Mutating an antibody Fv against a Dyadobacter single-stranded DNA-binding protein

The site on this plasmid-derived Dyadobacter protein posed a mixed chemical problem: its strands and loops expose greasy side chains right beside acidic, basic and polar ones. A binder has to cover the former without burying the latter unpaired. All structures and outcomes here were computed, with no affinity measurements behind them.

Target: MQNLTIIGNLGDDAKQVDLKDWKPFLAFSVACTRKNKAGESLTQWYNCRTSNLALLEHLTKGKKLHISGRPDFSTFTDKDGEAKVSVNISVDRIDLI

Starting Fv: VH: QVQLVQSGAEVKKPGSSVKVSCKASGGLSDFDLISWVRQAPGQGLEWMGWILLLGGHTNYAQKFQGRVIITADESSNTAYMELNSLKSEDTAVYYCAKGHLFDLILKNPGGRVLQHIWGQGTMVTVSS VL: DIVLTQTPLSLPVSLGDQASISCRSSQSLEDLLNGNSLHWYLQKPGQSPKLLIYKISNRASGVPDRFSGSGSGTDFTLKISRVEAEDLGVYFCSQIDNYFTTTFGAGTKLELK

This is the structural model for those sequences.
């Protein structure tokens, strides 16, 4: 079992996804910001899904969230050609702050 | 950089089957979507289907329904496309392509740049 | 299914010309979950397709700024401000619907006069 807990802000309104033969879910992204030694803001993004469809109207851009769930990691290449890690969460618990 | 490496060219007889592999050097994750697309000689691109690793869900183009089986093995980071009951019209280059669920759904998914990474292609020739 | 119609199917050019390729969808893409699901690929001879423009107007990594995409609804355009030899090949538009079904245009061959 792996679990990841974050506190961050929604990047945009959540979207409901309805796939054939699959239970609907909400998809959204969460930003967690920290500062480095030089005082620059660094943002880590997390892509999230939840099966709790009742949250759709509450998961709006900028909303602050406490999330825990099961992480998944994948790689991608950013616009500058650098390898990055995508952090994805199947949400088990979500609290609006 | 992530690469998709496909199995080598194959020559097949009509009525047989082919299974093409597609290995992701950066790994496969639950939210990866692997699509298969083919291109007959001198022709355009034809989508065959996809697999989403989360839950092993598949969707096949109606033309291939009943003949195509798309699978994935997360432990080997490899997806497979099997095409049965081959005909001469199935002679084509077969490509795998990797996308990500959140890239397809969200406008700006976690700062990601949309990635549609394609394998090098696998020539499958069907001849008697 | 959504049908993508590309025009022209063949586009003869001289190096340095401007080039414009049209992609028209059979239904509005603004009704899709991500209304920006229109993408452009370049396939050079003997190569796999490579993503050129994603979500209508965004250049993929490493794509020169002489390439631009635009459009909305049913009408989309790829423009090349000054064609170079490395730009020759076949251009495909594509869309991905709410079930992640992909449709491709028939392709536009950009070739020397």
């Amino acid at each position: 079992m792996q679990n990841l807990t974050i506190i961050g802000n929604l990047g945009d309104d959540a979207k409901q996804v309805d796939l054939k033969d699959w239970k609907p879910f909400l998809a959204f992204s969460v930003a967690c910001t920290r500062k480095n030694k030089a005082g620059e803001s660094l943002t880590q993004w997390y892509n999230c899904r939840t099966s709790n469809l009742a949250l759709l109207e509450h998961l709006t851009k900028g909303k602050k969230l406490h999330i825990s769930g099961r992480p998944d990691f994948s790689t991608f290449t950013d616009k500058d050609g650098e390898a990055k890690v995508s952090v994805n969460i199947s949400v088990d618990r979500i609290d609006l702050i | 950089q992530v690469q998709l490496v496909q199995s080598g060219a194959e020559v097949k007889k009509p009525g047989s089957s082919v299974k093409v592999s597609c290995k992701a050097s950066g790994g496969l994750s639950d939210f990866d979507l692997i699509s298969w697309v083919r291109q007959a000689p001198g022709q355009g691109l034809e989508w065959m289907g996809w697999i989403l690793l989360l839950g092993g869900h598949t969707n096949y183009a109606q033309k291939f329904q009943g003949r195509v089986i798309i699978t994935a093995d997360e432990s080997s980071n490899t997806a497979y496309m099997e095409l049965n009951s081959l005909k001469s019209e199935d002679t084509a280059v077969y490509y795998c392509a990797k996308g990500h669920l959140f890239d397809l759904i969200l406008k700006n998914p976690g700062g990601r740049v949309l990635q549609h990474i394609w394998g090098q292609g696998t020539m499958v020739t069907v001849s008697s | 299914d959504i049908v993508l119609t590309q025009t022209p199917l063949s586009l003869p050019v001289s190096l340095g010309d401007q080039a414009s390729i049209s992609c028209r969808s059979s239904q509005s893409l603004e009704d899709l979950l991500n209304g920006n699901s229109l993408h452009w690929y370049l396939q050079k001879p003997g190569q796999s397709p490579k993503l050129l423009i994603y979500k209508i107007s965004n250049r993929a990594s490493g794509v020169p700024d002489r390439f631009s995409g635009s459009g909305s609804g049913t009408d989309f355009t790829l423009k090349i401000s000054r064609v170079e030899a490395e730009d020759l090949g076949v251009y495909f538009c594509s869309q991905i619907d709410n079930y992640f079904t992909t449709t491709f245009g028939a392709g536009t061959k950009l070739e020397l006069k």

H: and L: mark the antibody's heavy and light chains, each numbered sequentially; unprefixed residues are the target's. Each round was compared with the baseline, the best design so far, and its mutations were dropped unless stated otherwise.

1. H:L54E replaced a leucine lying against R49, and L:S61R a serine hydrogen-bonded to the K79 backbone. The ranking held about level. The glutamate formed a salt bridge with R49 and the arginine rested on T77 and G81, apparently an even trade.

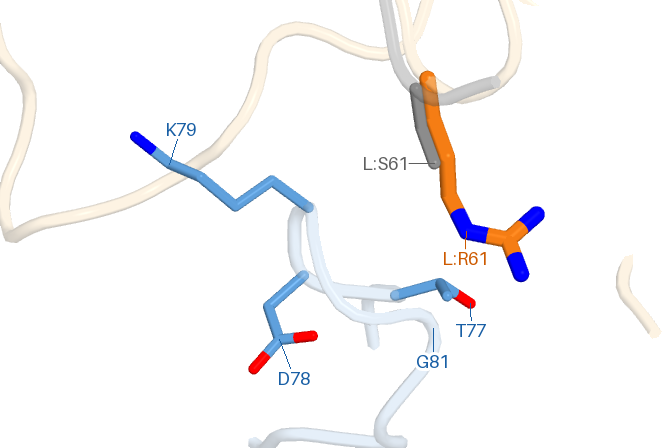
L:S61R near T77, D78, K79 and G81, with the old side chain gray, the new one orange and target residues blue. In every panel, a dashed line is a polar contact in that particular model; some don't hold up in repeat predictions, and the text doesn't count them.

2. H:L106V shortened a CDR-H3 leucine packed on A27 and F28, while L:N98Y enlarged a residue grazing D18 and L19. This ranked far worse. The tyrosine hydrogen-bonded to D18, but the valine hardly reached the target, and H:F102 lost N88. Lost packing probably outweighed the new bond.

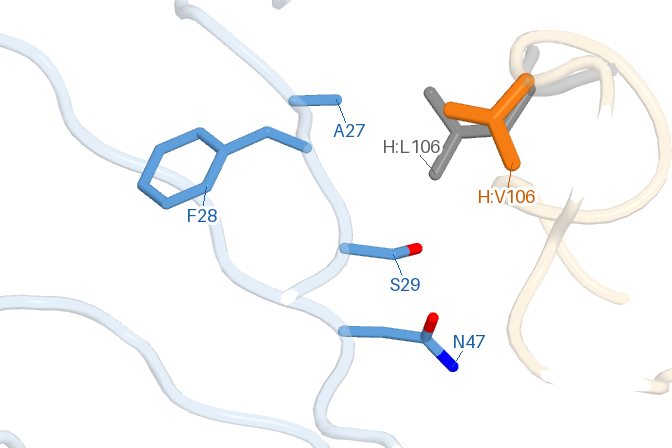
H:L106V near A27, F28, S29 and N47.

3. L:Y99H and L:F100S changed two CDR-L3 aromatics that both covered L19, the tyrosine also touching K20. The pair ranked far worse. Both replacements only skimmed the target, and L:L33 lost K15 and V17, suggesting that this edge needed nonpolar cover.

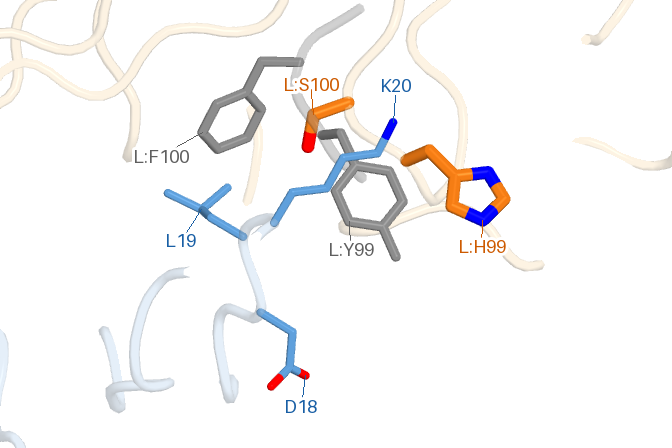
L:Y99H and L:F100S near D18, L19 and K20.

4. H:L54E again replaced the leucine on R49, now with H:H100Y at a histidine brushing N47, S74, S86 and N88. The ranking barely moved. The salt bridge reappeared and the tyrosine hydrogen-bonded to N47 and N88, but lost packing on S86, V17 and K20 may have offset them.

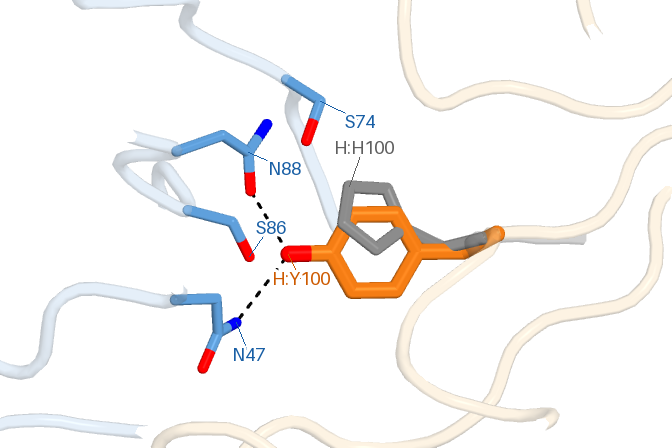
H:H100Y near N47, S74, S86 and N88.

5. H:F31Y added a hydroxyl to the CDR-H1 ring lying on R49, D72 and N88, and H:H100S shrank that lightly touching histidine. The design ranked better, so both entered the baseline. The tyrosine kept its packing and hydrogen-bonded to R49, while the serine made no lasting contact. H:P109 also reached W45, and H:G111 paired backbones with K79. A hydroxyl plausibly suited these polar surroundings, though shrinking the histidine may equally have let CDR-H3 settle.

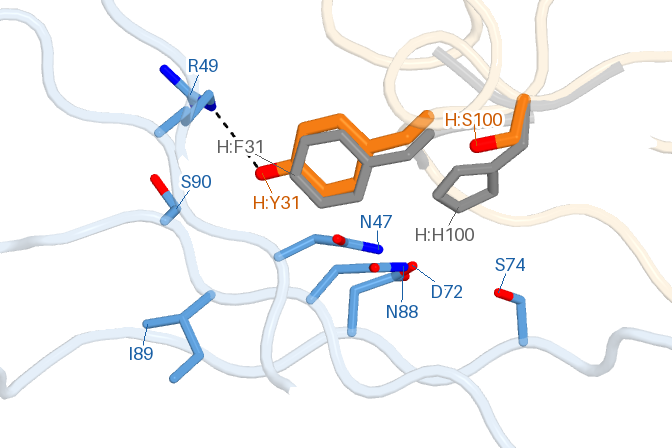
H:F31Y and H:H100S near N47, R49, D72, S74 and N88.

6. H:Y31R replaced the new tyrosine on R49, D72 and N88, and L:S61L a serine now only brushing T77, D78 and G81. It ranked worse. The leucine packed on T77 and K79. The arginine bonded to the I89 backbone but put positive charge beside R49, a likely penalty.

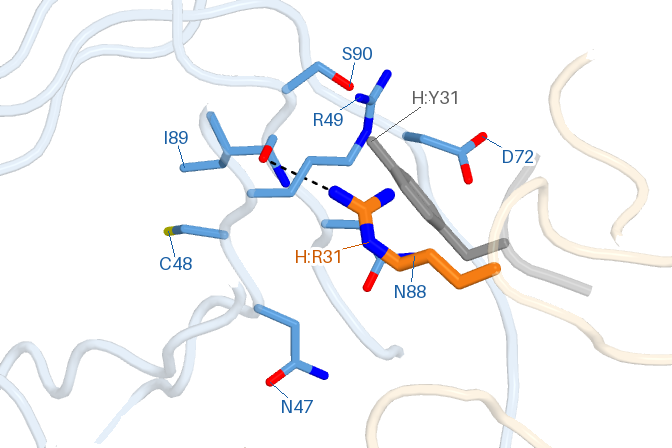
H:Y31R near R49, D72, N88 and I89.

7. H:G110N added a side chain where glycine grazed W45, and L:Y99V removed a ring from D18 and K20. No real change in rank followed. The asparagine packed on W45 and the valine on L19, so an aromatic at L:99 seemed dispensable with L:F100 present.

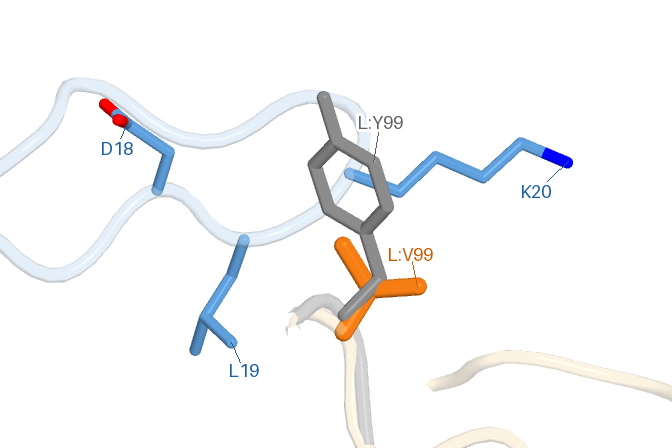
L:Y99V near D18, L19 and K20.

8. H:W50P replaced a tryptophan touching L19, and H:F102L a CDR-H3 phenylalanine nestled against A27, N47, C48 and N88. The result ranked far worse. The proline made no stable contact and the leucine kept only N47. Either loss could have been responsible, and proline may also have distorted its strand.

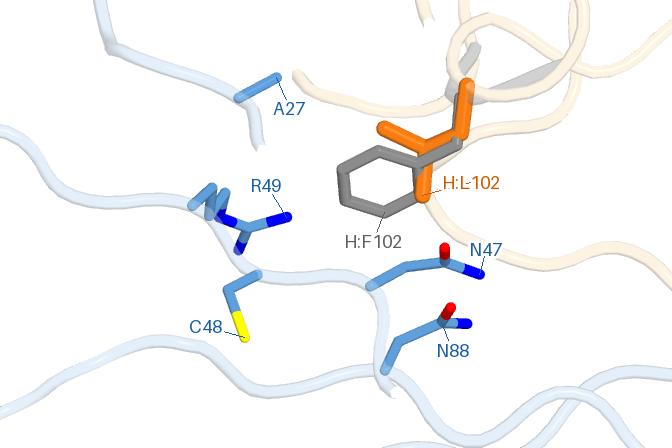
H:F102L near A27, N47, C48 and N88.

9. H:L101W enlarged a leucine on F25, while H:F102A stripped the ring from A27, N47, C48 and N88. This ranked worse. The alanine touched only N47, but the tryptophan spread over F25, A27 and R49, perhaps partly replacing the missing ring.

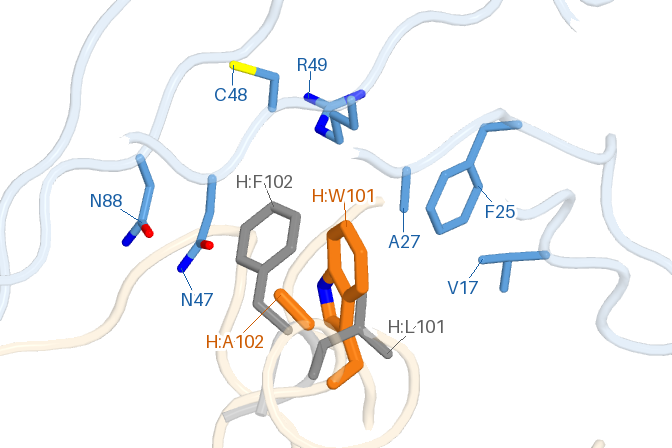
H:F102A and H:L101W near F25, A27, N47, R49 and N88.

10. H:F102M put a flexible chain in the same phenylalanine's place, and H:R112G removed an arginine that lay on F76 and hydrogen-bonded to S86. Together they ranked far worse. Methionine kept A27, N47 and C48 but missed N88, the glycine held nothing, and the backbone bond to K79 vanished. CDR-H3 had probably loosened in two places.

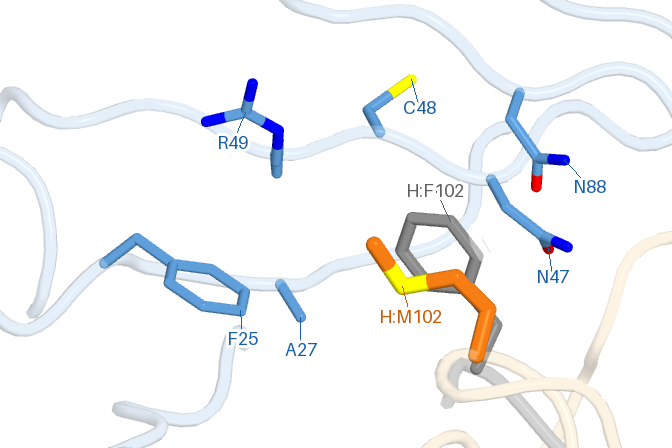
H:F102M near A27, N47, C48 and N88.

11. L:S61G removed the serine skimming T77, D78 and G81, and L:F100Y added a hydroxyl to the ring on V17 and L19. The design ranked about the same. The glycine was out of contact and the tyrosine kept both partners, suggesting that the ring mattered more than its tip.

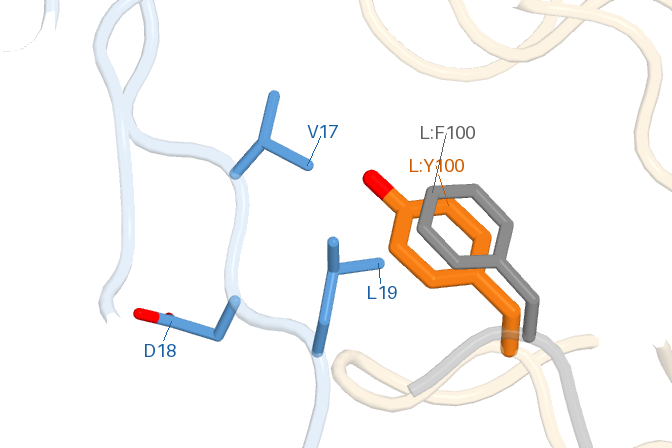
L:F100Y near V17, D18 and L19.

12. H:F102S made the residue on A27, N47, C48 and N88 small and polar, and L:S61D charged the serine near T77 and D78. It ranked far worse. H:S102 retained only N47, and the aspartate barely met the target. Since L:61 had tolerated arginine and glycine, the lost ring was the likelier cause, although an acid near D78 may have contributed.

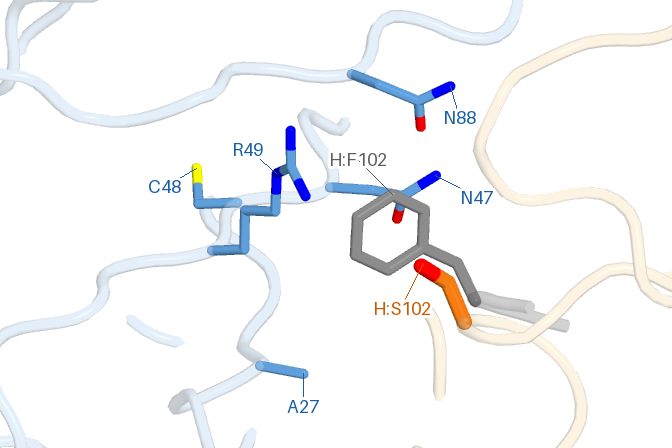
H:F102S near A27, N47, C48 and N88.

13. H:K107S removed a salt bridge with D12, and H:Q115W replaced a glutamine that touched F76 and hydrogen-bonded to T77. The variant ranked worse. Neither new residue stayed in contact, so losing these polar anchors probably cost more than the contacts gained elsewhere repaid.

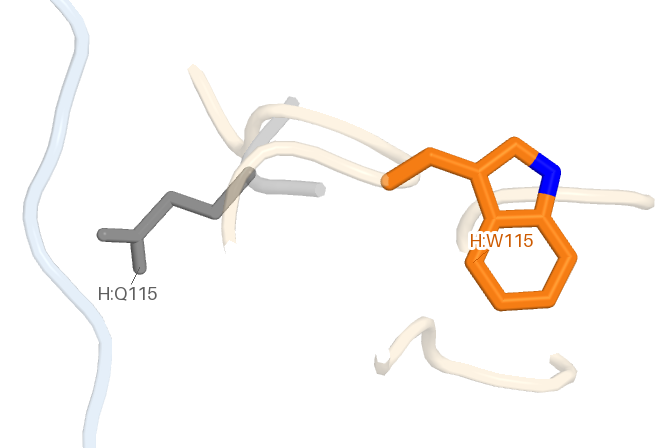
H:Q115W, with the old binder laid onto the new pose and no target residue close enough to draw.

14. H:F102R replaced the ring on A27, N47, C48 and N88, and H:L106Y the leucine on A27 and F28. This combination ranked far worse. The arginine formed a salt bridge with D72 and hydrogen bonds to S74 and N88, while the tyrosine extended to N47 and C48. However, H:S29 lost its bond to D72 and H:L101 left F25, so the new contacts seemingly disrupted the existing fit.

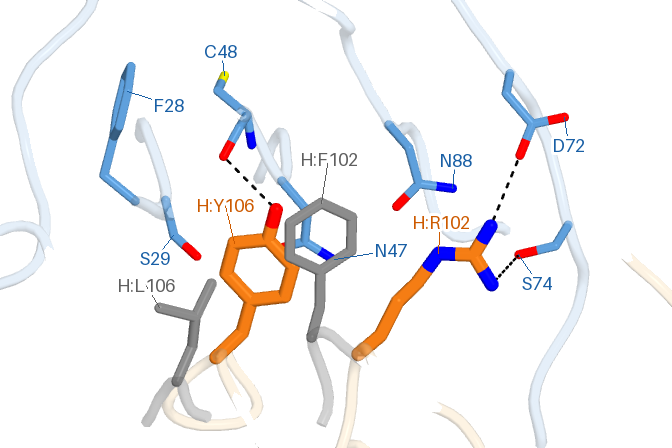
H:L106Y and H:F102R near F28, N47, C48, D72, S74 and N88.

15. H:I105V trimmed an isoleucine on K15 and V17, and H:P109K replaced the proline on W45. These ranked better and were carried into the baseline. The valine kept both contacts, while the lysine lay along G11 and W45 and formed a salt bridge with D12. Lysine plausibly suited this spot by offering a hydrocarbon stem to the ring and a charge to the acid, though neither mutation was tested alone.

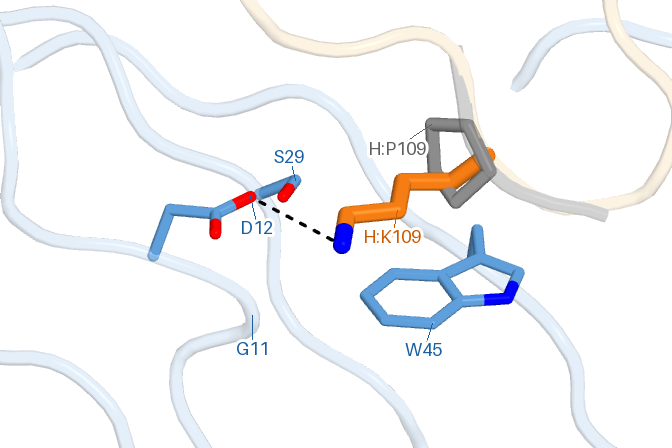
H:P109K near G11, D12, S29 and W45.

16. H:D30N neutralized an aspartate close to the like-charged D72, and H:G111D changed the glycine backbone-paired with K79. The ranking was essentially unchanged. The asparagine made a backbone bond to D72. The new aspartate formed salt bridges with K79 and K84 but sat against D78, so attraction and repulsion may have cancelled.

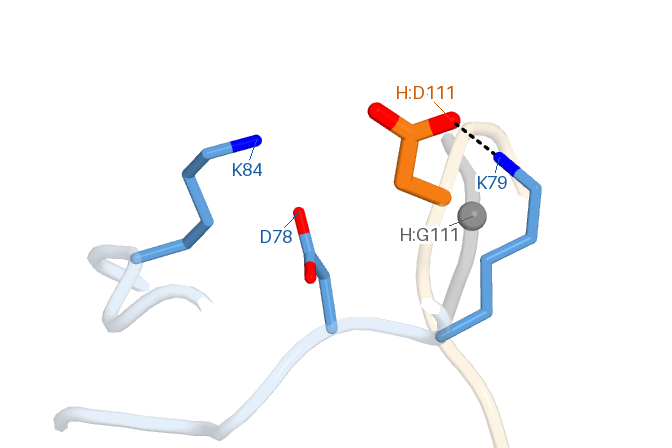
H:G111D near D78, K79 and K84.

17. H:L106Y and H:G111Y put tyrosines in place of the leucine on A27 and F28 and the glycine bonded to K79. The design ranked far worse. No reliable pose emerged, so contacts could not explain the result; crowding was only a guess.

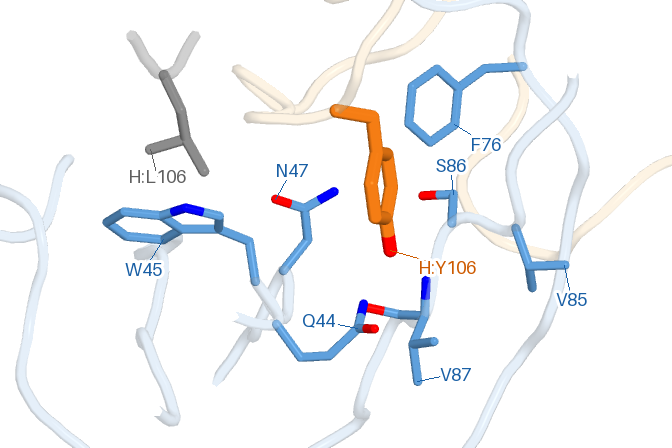
H:L106Y laid onto the earlier design's pose, near Q44, W45, N47, F76 and S86.

18. H:G111D returned at the glycine bonded to K79, alongside H:V113T at a valine packed on that lysine. The rank stayed about where it was. The threonine kept the packing, and the aspartate again paired with K79 while sitting near D78, probably another even exchange.

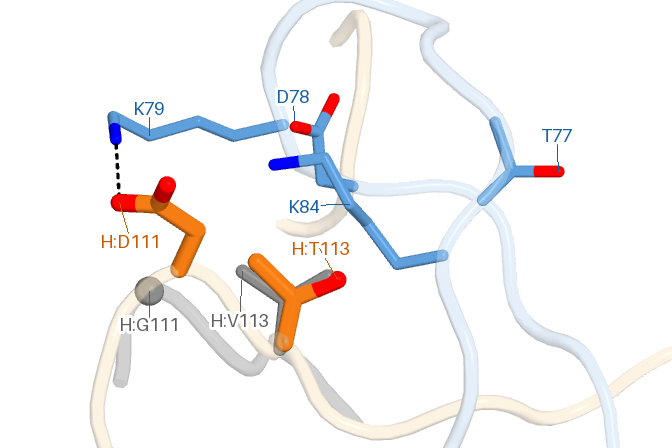
H:G111D and H:V113T near T77, D78, K79 and K84.

The best design came from round 15. It carried H:F31Y, H:H100S, H:I105V and H:P109K, ranked better than the start, and had a confidently predicted interface.

Final Fv: VH: QVQLVQSGAEVKKPGSSVKVSCKASGGLSDYDLISWVRQAPGQGLEWMGWILLLGGHTNYAQKFQGRVIITADESSNTAYMELNSLKSEDTAVYYCAKGSLFDLVLKNKGGRVLQHIWGQGTMVTVSS VL: DIVLTQTPLSLPVSLGDQASISCRSSQSLEDLLNGNSLHWYLQKPGQSPKLLIYKISNRASGVPDRFSGSGSGTDFTLKISRVEAEDLGVYFCSQIDNYFTTTFGAGTKLELK

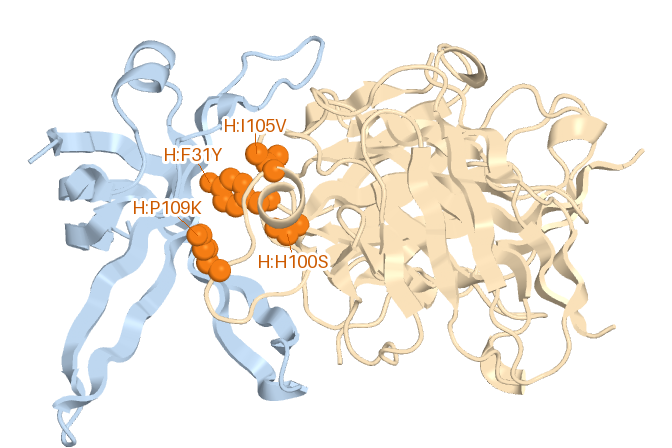
The final complex, with the target pale blue, the binder pale orange and side chains differing from the start as orange spheres.

Mutations always came in pairs, so single-position preferences remained inferences. The predictions favored a hydrophobic CDR-H3 core: phenylalanine at H:102 against A27, N47, C48 and N88, leucine at H:106 on A27 and F28, and an aliphatic residue at H:105 on K15 and V17. Around it they favored tyrosine at H:31 beside R49, a small residue at H:100, lysines at H:107 and H:109 for D12, and an aromatic at L:100 over V17 and L19. H:R112 and H:Q115 seemed worth keeping for their bonds to S86 and T77.

The predictions argued against replacing H:F102 or H:L106, placing positive charge beside R49, or uncovering L19. Extra salt bridges from H:54 or H:111 brought no clear predicted gain, so a new polar contact looked most useful when the existing packing survived and no like charge stood nearby.